Interviewer: The target is a bacterial glyoxalase/bleomycin resistance/extradiol dioxygenase family protein: MEKLKPYLMFNGDCEEAVNFYKTCFNGEIAILRRYGDSPMEVPETQKNKILHVELQFWGGSILASDQMDSAESSKTANSSIQLSLGFEDPLKMEKTFNCLKQDGQVTMELKEQFWGEKFGMLTDKFGIKWMFNCPKKESA

The starting nanobody is: EVQLVESGGGLVQAGGSLRLSCVASGITISDLAMAWYRQPPGNERDWVATIDKEKRWHADSVKGRFTVSRDNAKNTLYLQMNSLEPEDTATYYCWDYDNDIWGQGTLVTVSS

Modelled complex:
Amino acid sequence: MEKLKPYLMFNGDCEEAVNFYKTCFNGEIAILRRYGDSPMEVPETQKNKILHVELQFWGGSILASDQMDSAESSKTANSSIQLSLGFEDPLKMEKTFNCLKQDGQVTMELKEQFWGEKFGMLTDKFGIKWMFNCPKKESA
Amino acid sequence: EVQLVESGGGLVQAGGSLRLSCVASGITISDLAMAWYRQPPGNERDWVATIDKEKRWHADSVKGRFTVSRDNAKNTLYLQMNSLEPEDTATYYCWDYDNDIWGQGTLVTVSS
Repeated sequence: MEKLKPYLMFNGDCEEAVNFYKTCFNGEIAILRRYGDSPMEVPETQKNKILHVELQFWGGSILASDQMDSAESSKTANSSIQLSLGFEDPLKMEKTFNCLKQDGQVTMELKEQFWGEKFGMLTDKFGIKWMFNCPKKESA
Repeated sequence: EVQLVESGGGLVQAGGSLRLSCVASGITISDLAMAWYRQPPGNERDWVATIDKEKRWHADSVKGRFTVSRDNAKNTLYLQMNSLEPEDTATYYCWDYDNDIWGQGTLVTVSS
């Protein structure tokens, strides 16, 4: 089955970011390759940087790597793309939101919106923009 | 060590009822957010219901048919399942949000 997978580019902090996401999503790292694992020679300072990583969670995947061009991380902060997380379980959404907001910036608090969903937005500490939505649930 | 043990599953005809239990040990669940999830054969785990203090939420697919509850004296979470349908066939798990602990699961099979 063909699937769209986000590919996140980091400037040296990919491993830290992916481990953070692994914790927040209770996910698993399926593949991790470092520049030092390739047959090409790289500087010692780059051998531990991430050539490619796949984080699996909730039946989907995020791919990521460290890019060696320092200018690209600032472009991610200004991207028109945000990653949208859809939930059925409202408390799982709150748990995930509260984890991802650590040392980041909440740009819209999780609140029930006029269109009948609970919705929120944040930029995490690595500059990735996230949206959260859950259909309205009545409590009993 | 915290443990969650589900029971009460089995084979039931469509339209029937079952009550699942999740007995907790190593923690007191009265103030915890707890959930039921289910995994249909060959599929991902789906959310069923959540209880947090006095509040309860149910997935749209089970609303009106299933009810989550707990008995604090028995340290037990329940799922009352009524009007069961073949689509409810799954392994049912309880989950502790705060400690991120799952039970081993109890199989419910609903025959047509």

Where do they meet?

Designer: At a target helix carrying P90, L91, K92, E94 and K95, and at loops including N26, E88, D89 and K137 to A140. Every structure and binding effect here is computed rather than measured. Numbering is sequential along each chain, not an antibody scheme.

The binder's Y37 and Y97 hydrogen-bond to target D89, and its T50, D52, W57 and Y97 surround target L91. Its framework W47 lies against target E88 to P90, while CDR2 runs alongside target S139 and A140.

Interviewer: What does Y97F+D100S do in CDR3?

Designer: Predicted binding is far weaker. In the parent sequence, Y97 also touches target K92 and bonds through its backbone to K95, while binder D100 hydrogen-bonds to target N26. Phenylalanine lacks the hydroxyl for target D89, a plausible cause, but the mutant has no reliable pose to confirm it.

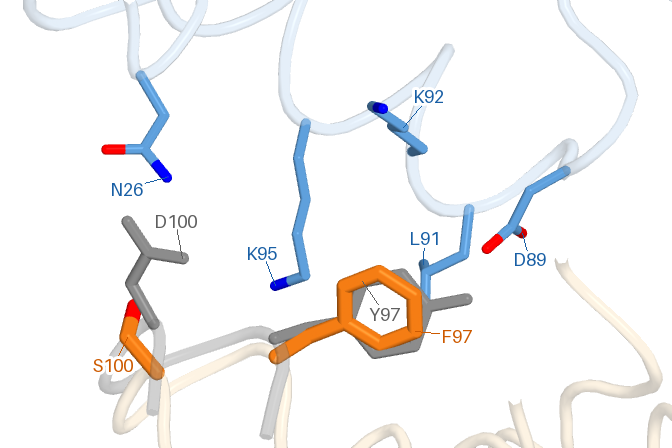
Y97F+D100S near target N26, D89 and L91, with old side chains gray, new ones orange and target residues blue. Each close-up shows one of several predicted models, with close polar atoms joined by dashes; only those that persist from model to model count as bonds in the text.

Interviewer: And Y97R+D100E?

Designer: It is expected to hurt greatly, and its placement is uncertain. Arginine could in principle pair with target D89, but it removes the ring against L91 and brings positive charge toward K92 and K95.

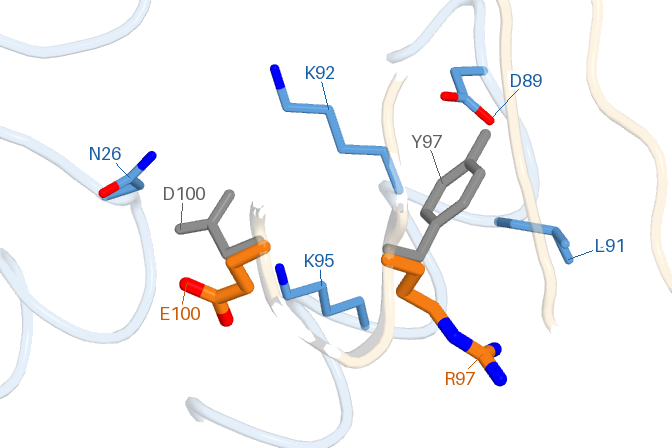
Y97R+D100E overlaid on the parent pose, near target N26, D89 and K92.

Interviewer: What about T50Q+Y97T?

Designer: This mutant is much less likely to bind, by the model, and finds no settled position. Both original side chains rest against target L91. Glutamine may crowd it, while threonine is probably too short to reach target D89.

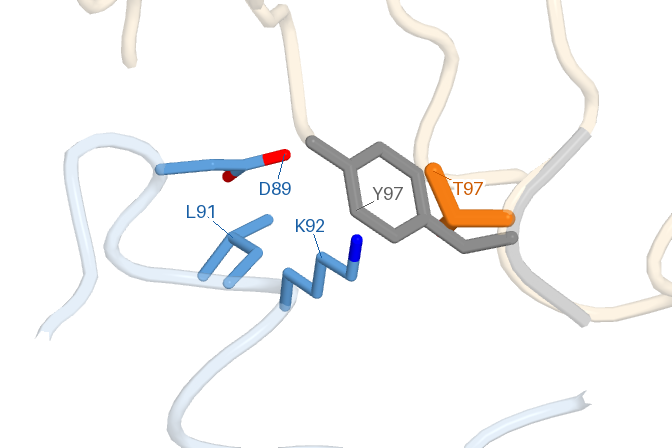
Y97T overlaid on the parent pose, beside target D89, L91 and K92.

Interviewer: How does R56K+Y97R+D100S fare?

Designer: It underperforms badly in silico, with no dependable pose. Binder R56 holds target A140 through its backbone, which lysine shares, so suspicion falls more on the CDR3 edits.

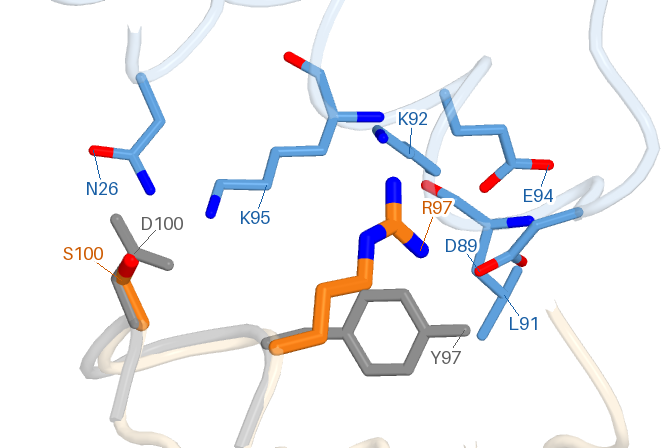
Y97R+D100S overlaid on the parent pose, near target N26, D89 and E94.

Interviewer: And Y97N+D100S?

Designer: It is computed to be highly unfavorable, and the new contacts are unresolved. Asparagine can hydrogen-bond, but presumably cannot match tyrosine's reach or its broad face against target L91 and K92.

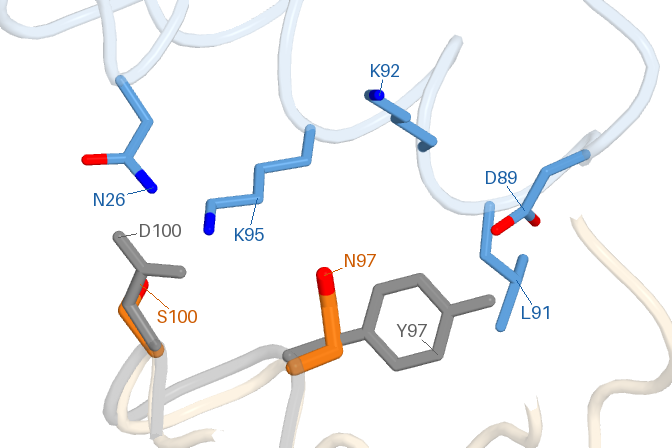
Y97N+D100S overlaid on the parent pose, near target N26, D89 and L91.

Interviewer: What happens with A33V+T50L+W95S?

Designer: Predicted binding is much weaker, without a convincing pose. Binder A33 and T50 border target L91, where added bulk may not fit. Binder W95 only grazes target D89 and K95, but might support CDR3. These effects cannot be separated.

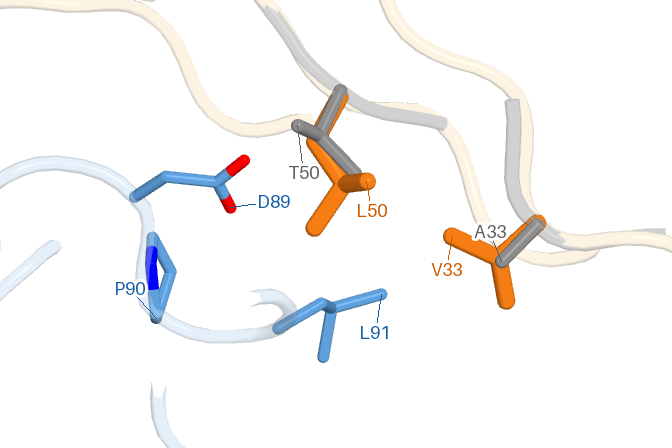
A33V+T50L overlaid on the parent pose, beside target D89, P90 and L91.

Interviewer: What about A33P+D52N+D100S?

Designer: It is expected to help, and becomes the parent sequence. In CDR1, P33 settles against target L91, which alanine only brushed, and binder Y37 gains packing against target D89. Meanwhile N52 eases off target L91, S100 gives up the bond to target N26, and binder D60 loses its salt bridge to target K137. The new packing may outweigh those losses, though no single edit can take credit.

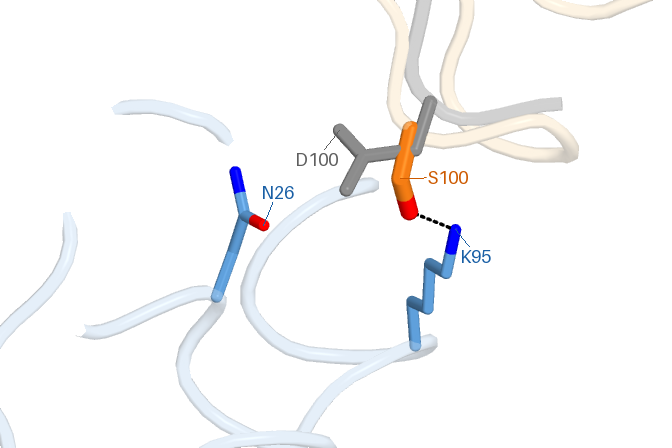
D100S beside target N26 and K95.

Interviewer: And P33A+K53D+R56T?

Designer: It underperforms the new parent sequence in silico. A33 loosens the contact with target L91, and binder W57 leaves target K137, although binder K63 pairs with target E138. T56 keeps the backbone bond, and position 53 has no steady partner either way. Lost packing or the more negative CDR2 could be responsible.

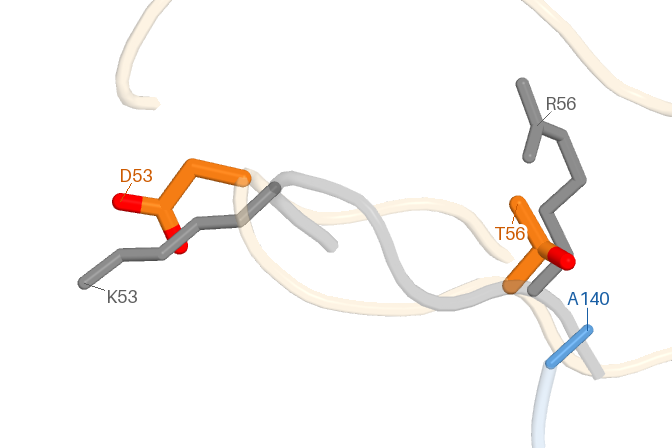
K53D+R56T with target A140.

Interviewer: What does N52R+H58W do?

Designer: Predicted binding is stronger, and both edits join the parent sequence. R52 lies along target L91 and forms a salt bridge with E94, suiting arginine's long stem and charged tip. Binder W58 covers target A140, where histidine had no lasting contact, and binder K63 pairs with target E138. Either edit, or both, may supply the gain.

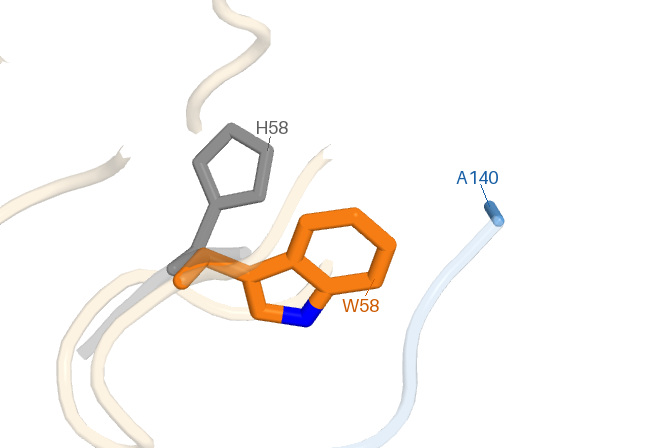
H58W beside target A140.

Interviewer: How about R56K+S100E?

Designer: It is computed to be about neutral, so the parent sequence stays. K56 preserves the backbone bond to target A140, while E100 finds no stable partner. Binder W58 adds a backbone bond to target E138, perhaps offsetting binder Y97's lost contact with target K92.

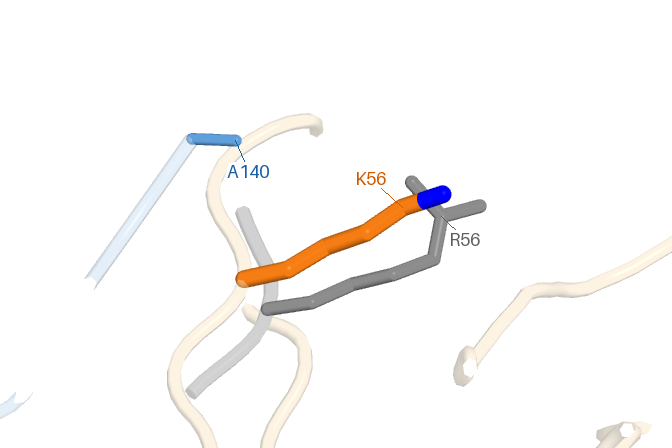
R56K beside target A140.

Interviewer: And T50S+R56K?

Designer: Predicted binding is essentially unchanged, and neither edit is kept. Serine still meets target L91 and lysine still bonds to A140, so threonine's methyl group and arginine's particular tip both appear dispensable here.

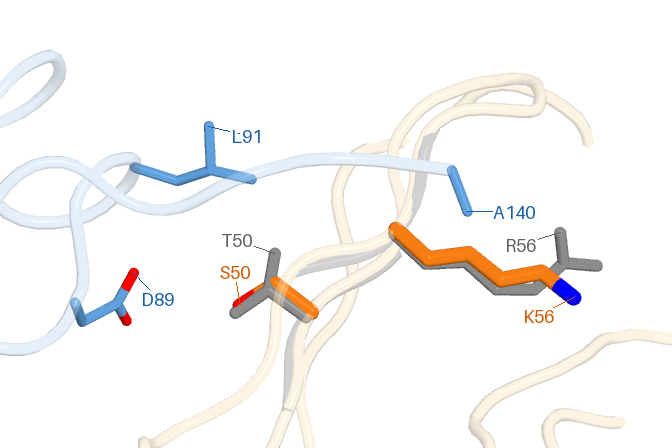
T50S+R56K with target D89, L91 and A140.

Interviewer: What about R56K+Y97W?

Designer: It is expected to hurt severely, and no trustworthy pose emerges. Since R56K appears in both neutral mutants, tryptophan is the likely cause. Its larger ring has no hydroxyl for target D89 and may fit poorly against L91 and K92.

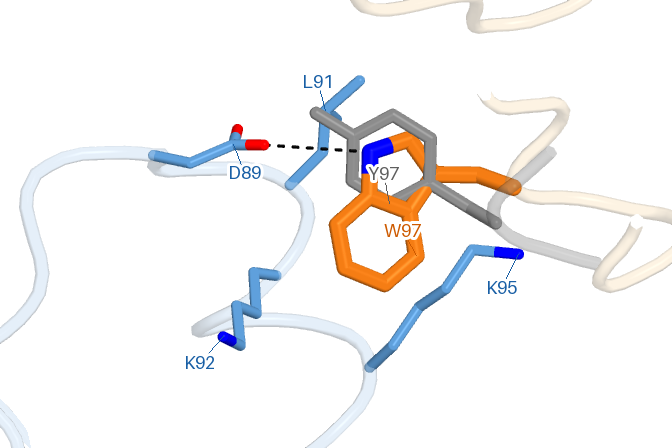
Y97W among target D89, L91, K92 and K95.

Interviewer: How does T50R+W58L+Y97R do?

Designer: By the model, it is far less likely to bind, and it cannot be placed with confidence. It removes the rings against target A140 and D89, and puts a long, charged side chain where small T50 met target L91. Any of these could contribute.

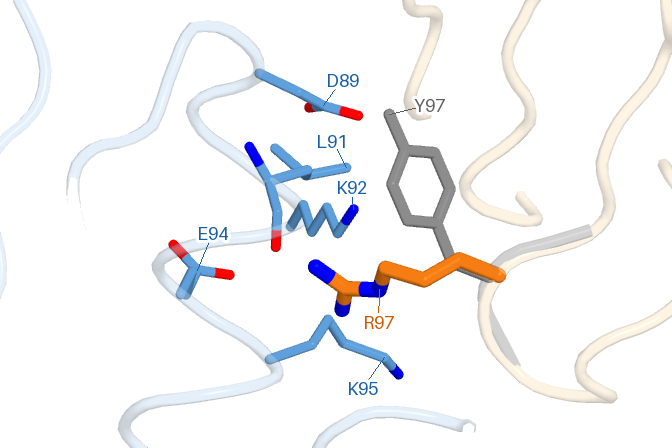
Y97R overlaid on the parent pose, near target D89, L91 and E94.

Interviewer: And R52L+S100P?

Designer: That pair is computed to be unfavorable. Leucine retains contact with target L91 but loses the salt bridge to E94. Binder P100, E44 and D60 gain contacts with target N26, G59 and K137 respectively, yet these do not compensate. The charge at 52 probably matters, although proline may also strain CDR3.

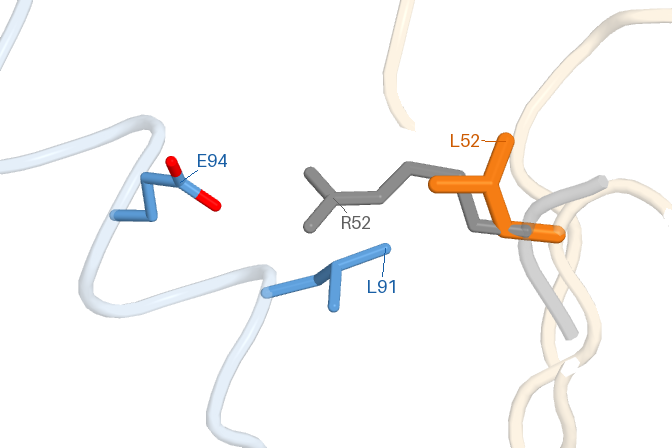
R52L beside target L91 and E94.

Interviewer: What happens with P33A+W57Y+W58H?

Designer: Predicted binding is weaker. Y57 keeps target P90 and S139 but trades L91 for E138, and H58 gives up target A140. The binder's salt bridge to target E138 gives way to one with K137. Here A33 meets target L91 more closely than proline, reversing the earlier pattern, so the smaller rings seem the likelier cause.

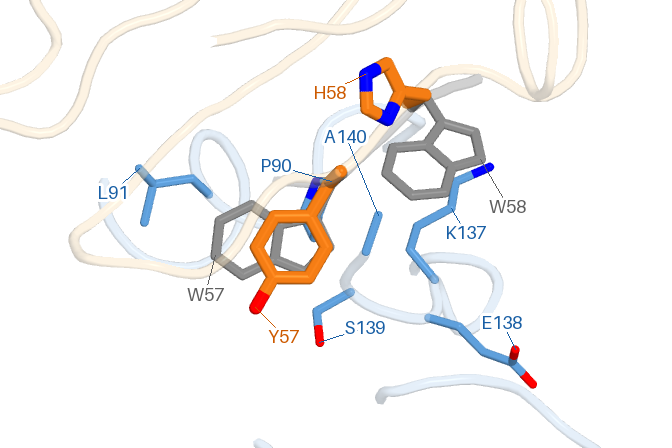
W57Y+W58H with target P90, L91 and K137 to A140.

Interviewer: What about R52M+Y97V?

Designer: It underperforms by a wide margin in silico. With no credible pose, the explanation rests on chemistry: methionine cannot form a salt bridge with target E94, and valine offers neither a ring for L91 nor a hydroxyl for D89.

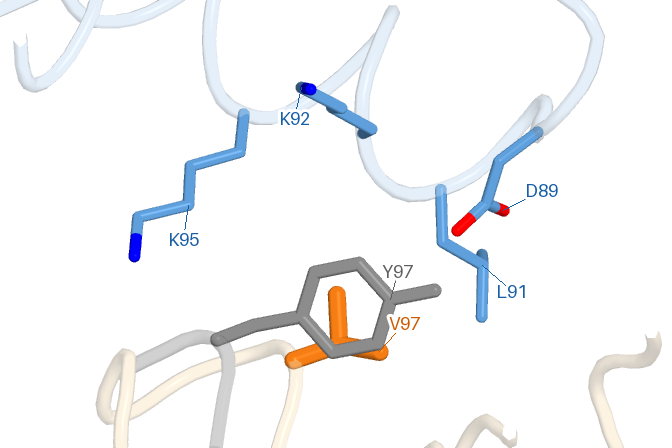
Y97V among target D89, L91, K92 and K95.

Interviewer: And R56I+S100D?

Designer: It is computed to be strongly unfavorable. D100 gains a salt bridge to target K95, but I56's backbone bond shifts from target A140 to S139. Binder T50 and W95 gain contacts, while R52 and W57 both leave target L91. R52 also nears the like-charged target K118, and binder K63 loses target E138. The interface seems to slip, though either edit could be the trigger.

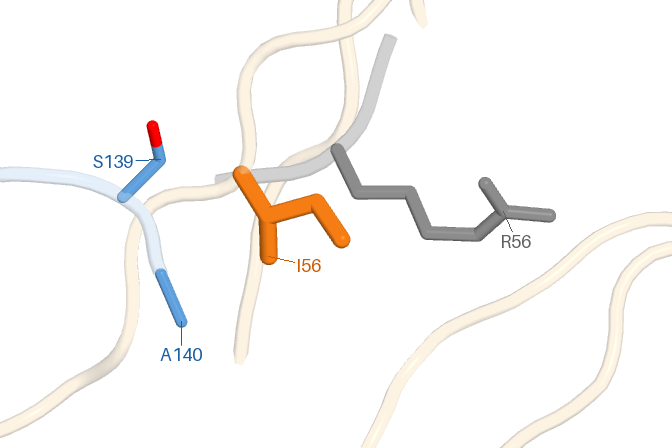
R56I beside target S139 and A140.

Interviewer: Which design is best overall?

Designer: The one carrying A33P+D52R+H58W+D100S, which far outperforms the start in silico, with a moderately confident interface: EVQLVESGGGLVQAGGSLRLSCVASGITISDLPMAWYRQPPGNERDWVATIRKEKRWWADSVKGRFTVSRDNAKNTLYLQMNSLEPEDTATYYCWDYDNSIWGQGTLVTVSS

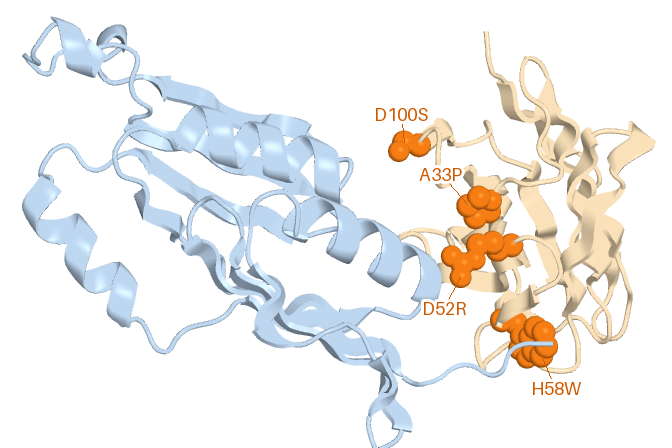
The final complex, with the target pale blue, the binder pale orange and side chains that differ from the start as orange spheres.

Interviewer: What does this target want from a binder?

Designer: The predictions favor tyrosines at binder 37 and 97 bonding to target D89, with tryptophans at 47 and 57 around target P90. Beside target L91, they favor small threonine or serine at binder 50, and arginine at 52 reaching target E94. Proline at 33 fits, though its own contribution is uncertain. Binder W58 and the backbone at 56, with arginine or lysine, hold target A140, while binder K63 and D98 pair with target E138 and K95.

Above all, they argue against replacing binder Y97: every mutant doing so has far weaker predicted binding, although each carries other edits too. More tentatively, they disfavor bulk at 50, smaller side chains at 57 and 58, and new peripheral contacts that come at the cost of packing around target L91.